User: The target is an ArsR family transcriptional regulator from Archaeoglobi.

Target sequence: MSKWEEFSHSIDSSREYHERYHRALNNPKRREILKLLASGLSEDEIIRKLGLSRAEFDYHIQILIQGFCLERKDGRLVLTKEGNIINYL

Starting minibinder: NPPEKSWDEAAEIAKRIAEEVVATDLSEEDKYREFSRRVAEELPPAQLKDEGFIFLFLFENILNQ

Backbone model:
Amino acid sequence: MSKWEEFSHSIDSSREYHERYHRALNNPKRREILKLLASGLSEDEIIRKLGLSRAEFDYHIQILIQGFCLERKDGRLVLTKEGNIINYL
Amino acid sequence: NPPEKSWDEAAEIAKRIAEEVVATDLSEEDKYREFSRRVAEELPPAQLKDEGFIFLFLFENILNQ
Repeated sequence: MSKWEEFSHSIDSSREYHERYHRALNNPKRREILKLLASGLSEDEIIRKLGLSRAEFDYHIQILIQGFCLERKDGRLVLTKEGNIINYL
Repeated sequence: NPPEKSWDEAAEIAKRIAEEVVATDLSEEDKYREFSRRVAEELPPAQLKDEGFIFLFLFENILNQ
């Protein structure tokens, strides 16, 4: 199997991941949240800066986690490598 | 098989290839094929299996600008 066929096959098998990733990143608010987390701001600082309620923030965080951009580790948000794409957009 | 790259190296490679491919006069379908072909020349299959959807997103973001 050629390298092209291997890569093309990998893309097809990850279609669900691709769709969840797109949903997470195709929103200006979520892109800004990721940029601020990547810059080292805390959750409270981001909420204040963006004028969000806790509920609005948690909604966006849930979508970012479902899209592989963030994880919760010991209660803390951690930017994943998938979320680090924000530095290249 | 090319050696595995760091994440930052792979992202930079994918971005460069995406910009070059988007700039051609190929059809959208052929741009996808050319992007995939060129990325597969520089990154190992195991890395593409795990990270390919990230590079595809980057390509599509540039394609749709």

Model: Every structure and every effect on binding here is computed, and none is measured in an assay.

User: With the starting binder as the template, where does a candidate with E to F at position 12 and K to E at position 15 land?

Model: Below the template in predicted binding. Both positions lie in the binder's first helix, where E12 rests against the target's Y88 and K15 just grazes it. The candidate has no reliable modelled placement on the target, so neither the added ring nor the reversed charge can be singled out.

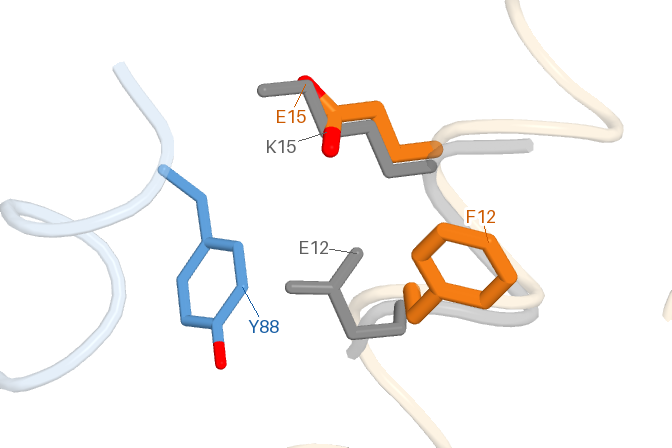
E to F at position 12 and K to E at position 15 near the target's Y88, with old side chains gray, new ones orange and target residues blue. The close-ups each come from a single predicted structure, whose polar contacts are dashed; the text follows the consensus of the predictions, so the two can differ.

User: Would S to F at position 36 count as affinity maturation?

Model: No, predicted affinity stays flat. In the binder's second helix, S36 sits against the target's F7, and the larger ring reaches the target's W4 too. Meanwhile the binder's F53 loses touch with the target's Y17, which may offset the gain. The template stays.

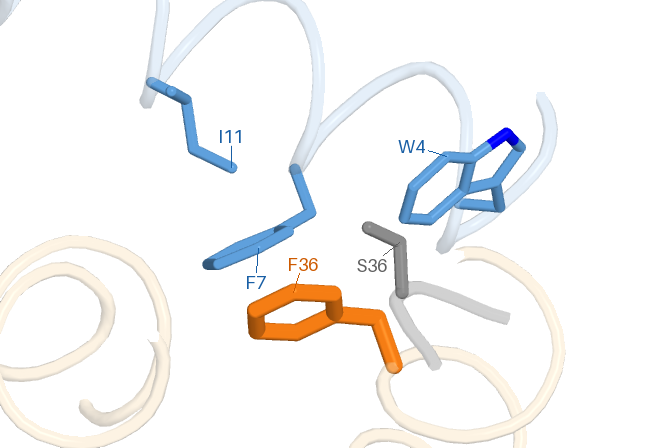
S to F at position 36, with the target's W4, F7 and I11.

User: Is F to I at position 53 with E to R at position 60 better, worse or the same?

Model: Worse, by prediction. In the binder's third helix, F53 lies against the target's Y17, Y21 and E82, while E60 hydrogen bonds to the target's H22. No convincing complex emerges with the pair, and its effects cannot be separated here.

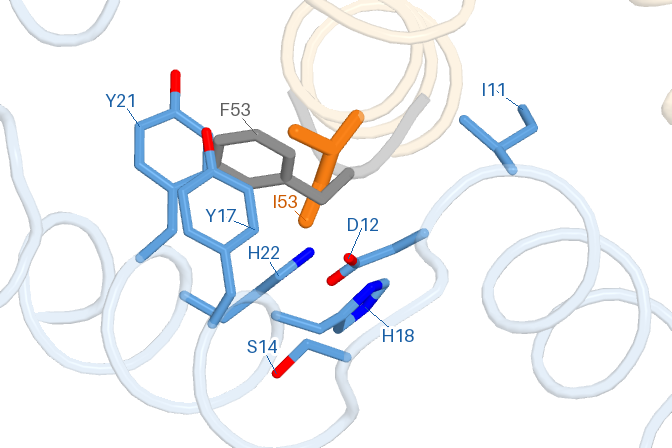
F to I at position 53, with target residues including Y17, Y21 and H22.

User: Could E to L at position 19 weaken the interaction?

Model: Unlikely; it is predicted to strengthen it. Neither side chain at this first-helix position keeps contact with the target, but the binder's K15 gains a hydrogen bond to the backbone of the target's Y88. The benefit seems indirect, perhaps from leucine steadying the helix. This candidate becomes the template.

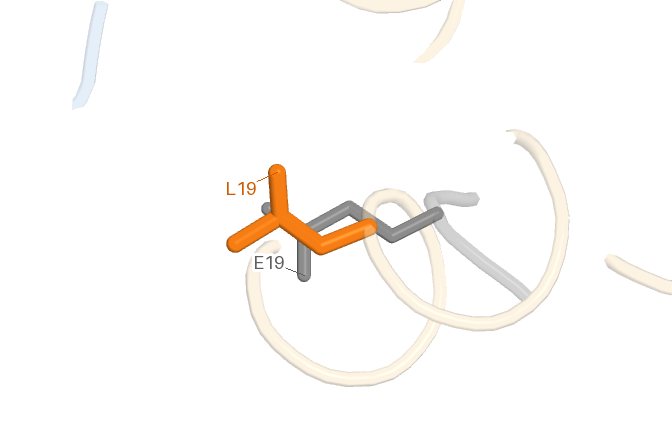
E to L at position 19, with no target residue close enough to draw.

User: Where does F to I at position 57 with L to I at position 58 rank against the template?

Model: Far below it in the predictions. The binder's F57 nestles among the target's Y21, H22, L25, N26 and L89, and its neighbor L58 meets the target's I85 and Y88. With both replaced, the binding arrangement is uncertain. Isoleucine branches close to the backbone and may fit this surface poorly, though either mutation could be responsible.

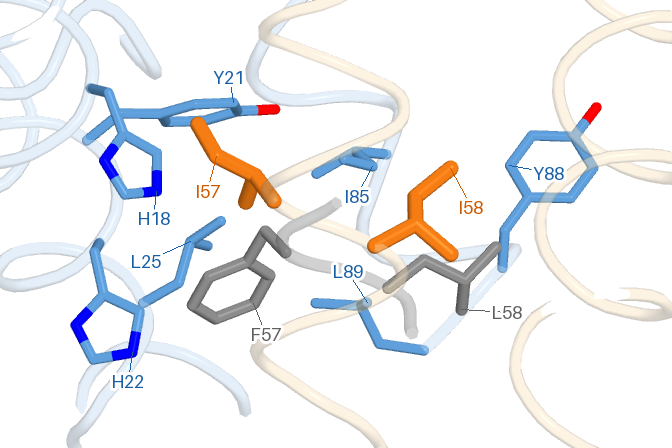
F to I at position 57 and L to I at position 58, with target residues including Y21, L25, I85 and L89.

User: Does D to N at position 8 mature affinity?

Model: No, computed affinity is about level, so the template stands. Both side chains hydrogen bond from the first helix to the target's Y88, suggesting that the charge is dispensable. Elsewhere, the binder's R33 picks up the target's W4, while the binder's F57 lets go of the target's N26.

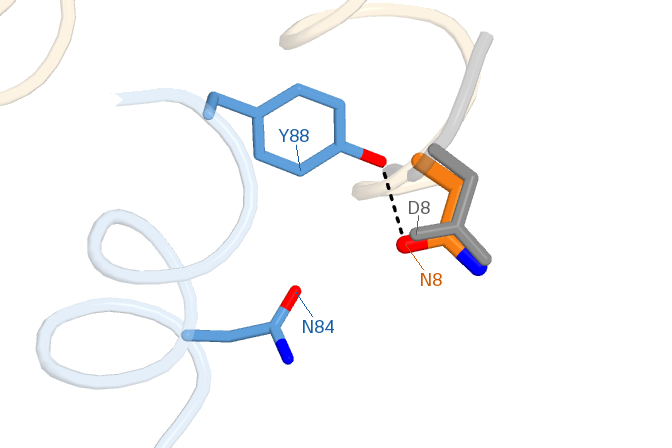
D to N at position 8, with the target's N84 and Y88.

User: Is F to Y at position 57 better, worse or the same for binding?

Model: The same, as modelled. The ring still meets the target's Y21, H22, L25 and L89, and tyrosine adds hydrogen bonds to the target's N26, R31 and L25 backbone. Those bonds may only repay the cost of taking a hydroxyl out of water. The template keeps F57.

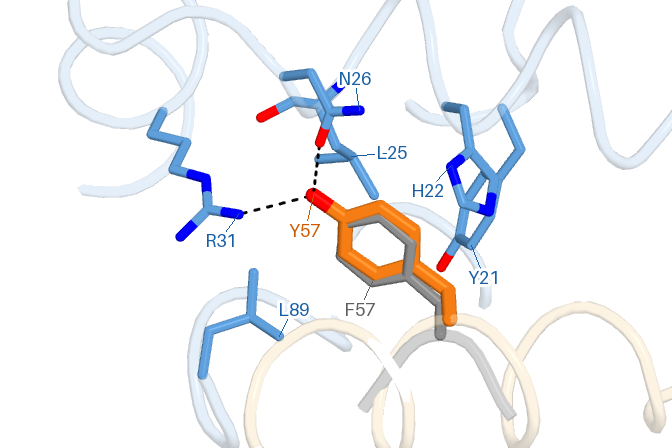
F to Y at position 57, with the target's Y21, H22, L25, N26, R31 and L89.

User: Might E to R at position 60, on its own, weaken binding?

Model: Yes, it is predicted to. Arginine leans on the target's H22 but lacks glutamate's hydrogen bond, perhaps because this histidine needs an acceptor. The binder's F57 and L58 also lose contact with the target's N26 and Y88, respectively. This mutation may explain part of the earlier setback when it is paired with I53.

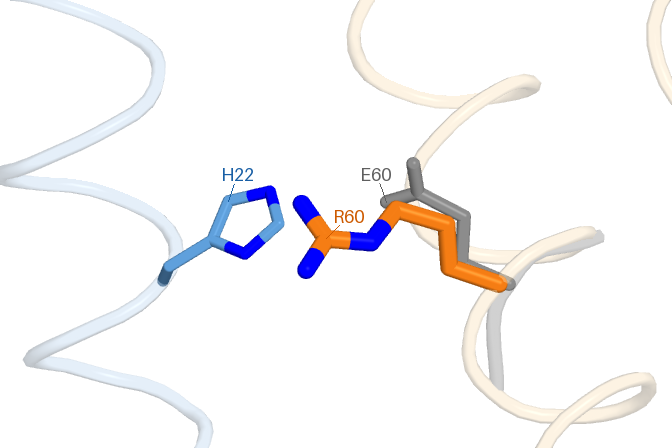
E to R at position 60, beside the target's H22.

User: Where does E to Y at position 51 land?

Model: On par with the template in predicted binding, so it is not adopted. At the start of the third helix, E51 lies along the target's K81 and forms a salt bridge with it. Tyrosine keeps only the packing. Either the bridge is worth little, or a ring against the lysine's carbon chain compensates.

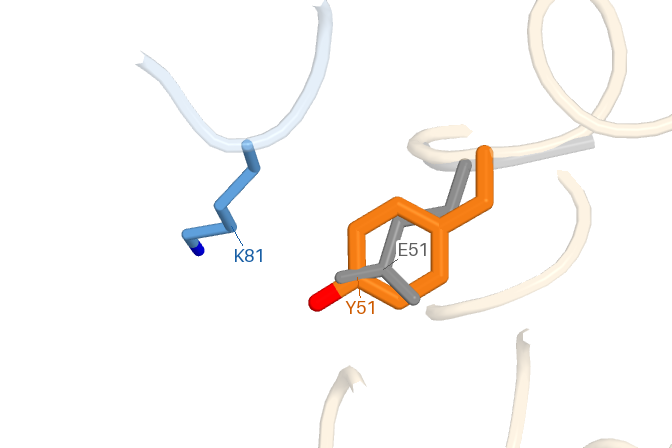
E to Y at position 51, beside the target's K81.

User: Would W to F at position 7 be an affinity-maturing mutation?

Model: Yes, predicted affinity improves by a large margin. Both rings reach from the first helix to the target's K81, N84 and I85, and the binder's D8 now also packs against the target's Y88. The smaller ring may let the helix settle more closely, although such similar contacts do not fully explain the size of the gain. This is the new template.

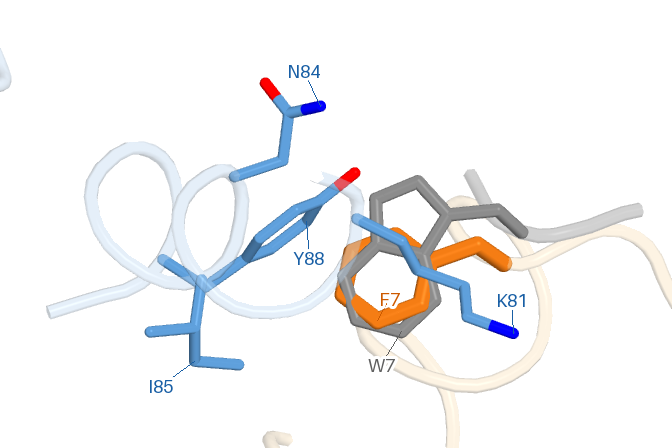
W to F at position 7, with the target's K81, N84, I85 and Y88.

User: Is N to Y at position 1 with F to W at position 57 better, worse or the same?

Model: Far worse in the predictions. At the binder's tip, Y1 only brushes the target's E6, where N1 has no lasting contact. W57 extends to the target's R31 and I85 and hydrogen bonds to N26. However, the binder's F7 loses the target's N84 and I85, and the binder's L58 loses the target's Y88. The bulkier ring may displace its neighbors, but it is not tested alone.

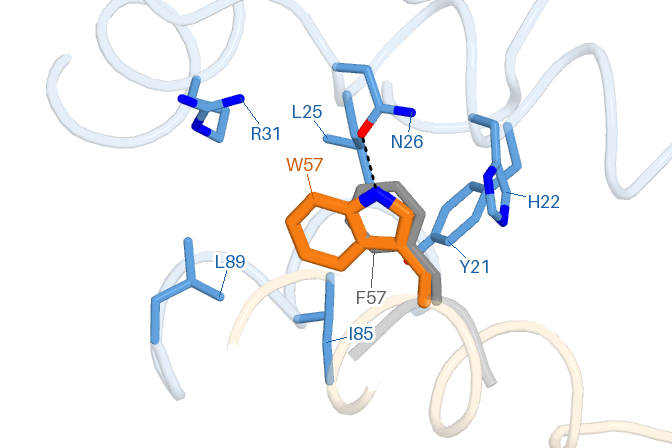
F to W at position 57, with target residues including Y21, N26, R31 and I85.

User: Could V to L at position 39 with F to P at position 53 weaken the interaction?

Model: Unlikely; the pair is expected to strengthen it. Position 39, in the second helix, makes no stable target contact either way. F53 touches the target's Y21 and E82 in the template, whereas P53 meets I11, S13 and Y17. The binder's Y32 and L56 gain the target's K3 and F7, respectively, while the binder's S36 and L48 lose the target's W4 and F7.

Proline is often tolerated near the start of a helix, and its compact ring may allow a different seating. The credit cannot be divided, and both mutations enter the template.

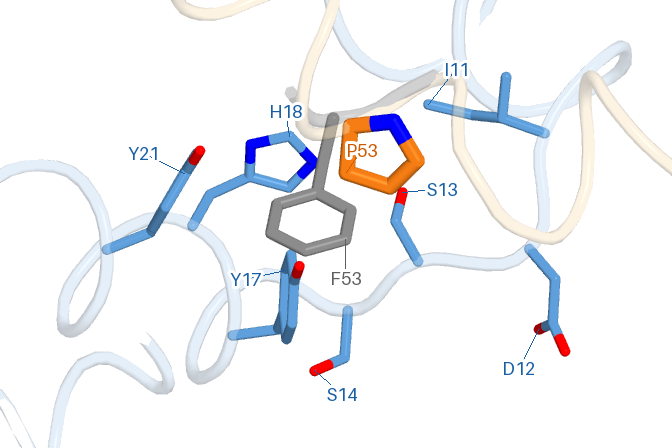
F to P at position 53, with target residues including I11, S13, Y17 and Y21.

User: Where does F to W at position 57 with E to D at position 60 fall relative to the template?

Model: Below it, as computed. W57 again spreads further, reaching the target's R31, I85 and I86 and hydrogen bonding to N26, but the shorter D60 no longer bonds to the target's H22. Despite some new packing nearby, the binder's F7, Y32 and P53 lose the target's N84, K3 and I11, respectively. Crowding, the missing bond or both could be the cause.

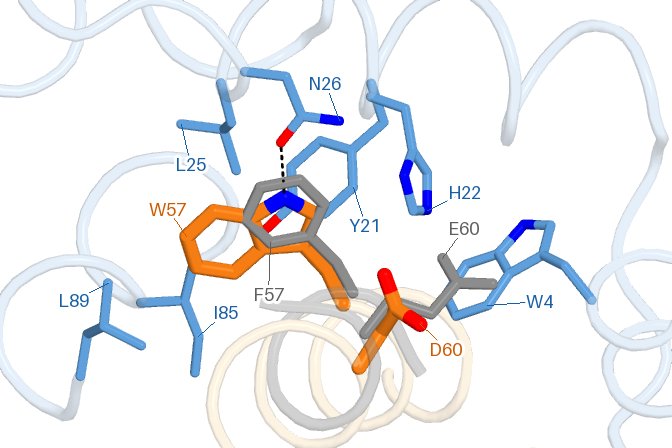
F to W at position 57 and E to D at position 60, with target residues including Y21, H22, N26 and I85.

User: Do F to Y at position 7 and K to L at position 15 together mature affinity?

Model: No, modelled affinity holds steady, and the template is unchanged. The binder's Y7 stays against the target's K81 and N84 and adds hydrogen bonds to the backbone of K81 and I85. Leucine at 15 cannot make lysine's bond to the target's Y88 backbone and scarcely reaches that residue. A gain and a loss may cancel, or both may be minor.

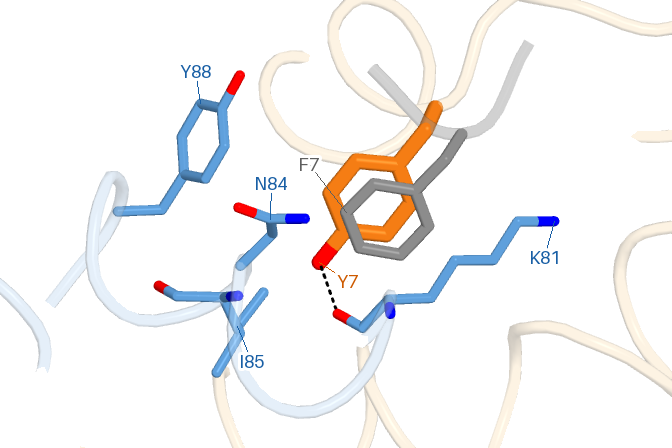
F to Y at position 7, with the target's K81, N84, I85 and Y88.

User: Is K to L at position 49 with L to F at position 58 better, worse or the same?

Model: Far worse by prediction, with no dependable bound structure. In the template's third helix, K49 rests on the target's D12, and L58 on the target's I85 and Y88. Leucine may be unwelcome beside an acidic residue, or phenylalanine too bulky at 58; this pair cannot tell us which.

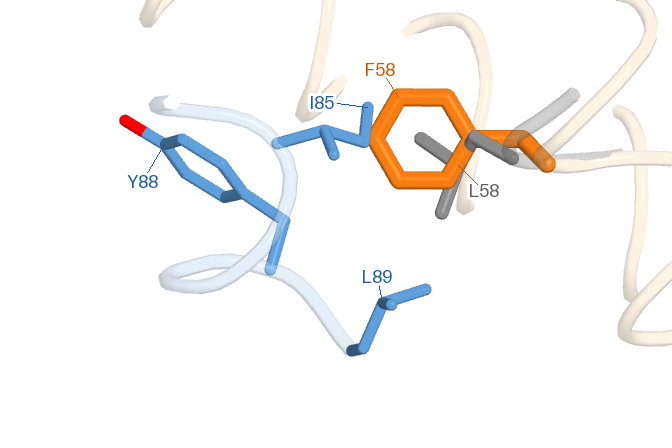
L to F at position 58, with the target's I85, Y88 and L89.

User: Could I to K at position 54 weaken binding?

Model: Yes, the predicted loss is large. The binder's I54 sits among the target's Y21, K81, E82 and I85, and with lysine the complex cannot be modelled with confidence. Although E82 offers an opposite charge, the site probably needs a nonpolar side chain against Y21 and I85.

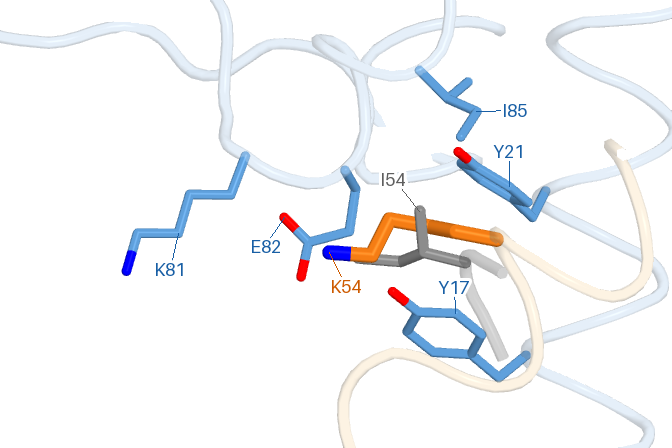
I to K at position 54, with the target's Y17, Y21, K81, E82 and I85.

User: Where does E to Q at position 12 with R to A at position 33 land?

Model: Level with the template in the predictions, so neither is kept. The binder's Q12 packs against the target's Y88, which E12 now only skims. In the second helix, alanine removes R33's salt bridge to the target's E6. That bridge looks expendable, unless the glutamine makes up for it.

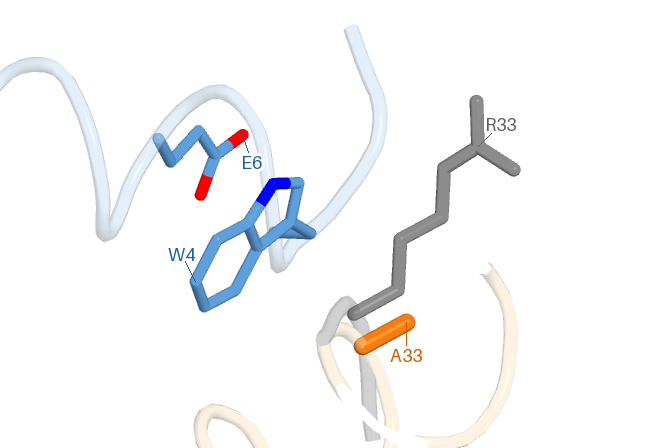
R to A at position 33, with the target's W4 and E6.

User: Would I to L at position 54 mature affinity?

Model: No, it erodes predicted affinity. Leucine still reaches the target's Y21, K81 and E82 but misses I85. The two side chains match in size and are both nonpolar, so isoleucine's branching appears to matter as well.

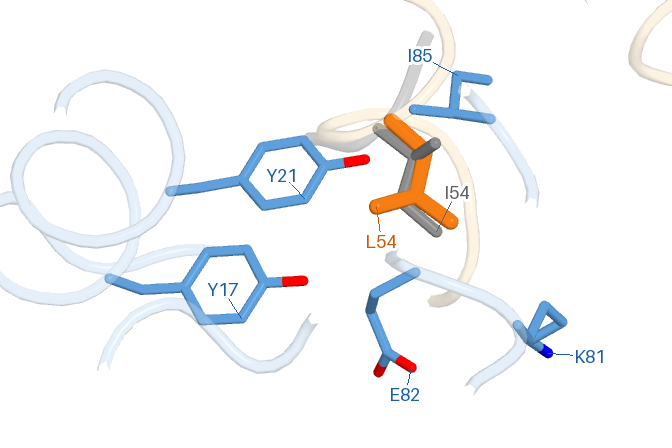
I to L at position 54, with the target's Y17, Y21, K81, E82 and I85.

User: Is L to D at position 48 better, worse or the same?

Model: Far worse, as modelled. The binder's L48, early in the third helix, has only a glancing contact with the target's I11, and aspartate has no steady one. The binder's F55 gains the target's I85, but its Y32, P53 and L56 lose the target's K3, I11 and F7, respectively. Leucine may support the binder's own packing, which a charge would disturb.

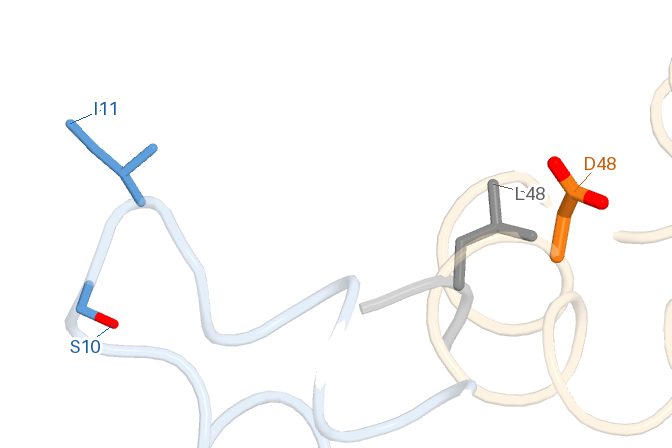
L to D at position 48, with the target's S10 and I11.

User: Which design comes out best overall?

Model: The current template, whose predicted binding is far better than the start's and whose interface is confidently modelled. It carries W to F at position 7, E to L at position 19, V to L at position 39 and F to P at position 53.

Final sequence: NPPEKSFDEAAEIAKRIALEVVATDLSEEDKYREFSRRLAEELPPAQLKDEGPIFLFLFENILNQ

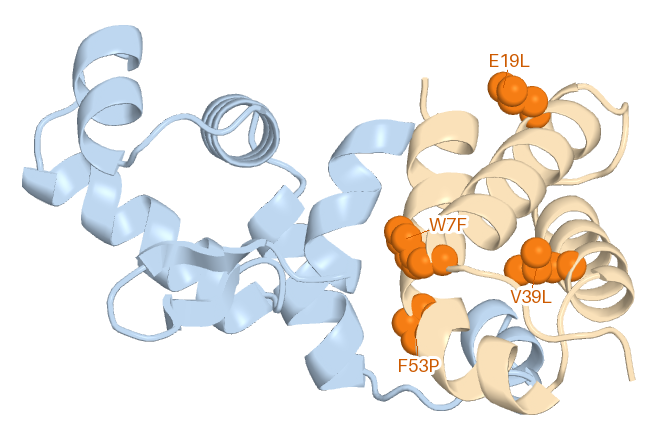
The whole final complex, with the target pale blue, the binder pale orange and side chains that differ from the start as orange spheres.

User: What does this target want from a binder?

Model: The predictions favor well-fitted nonpolar side chains against the target's Y21, L25, I85, Y88 and L89. On the binder, that means isoleucine at 54, phenylalanine or tyrosine at 57, and probably leucine at 58. Position 7 prefers phenylalanine to tryptophan against the target's K81, N84 and I85.

Around this core, they favor glutamate at binder position 60 for the target's H22, and accept aspartate or asparagine at 8 for the target's Y88. Leucines at 19 and 48 appear to help indirectly, and L39 with P53 helps as a pair. Positions 36 and 51 tolerate aromatic rings without benefit.

They disfavor lysine or leucine at 54, aspartate at 48 and arginine at 60. Tryptophan or isoleucine at 57 and replacements at 58 also warrant caution, though they appear only in pairs. Extra contacts at one position do not by themselves improve predicted binding; the fit of the surrounding interface seems to matter more.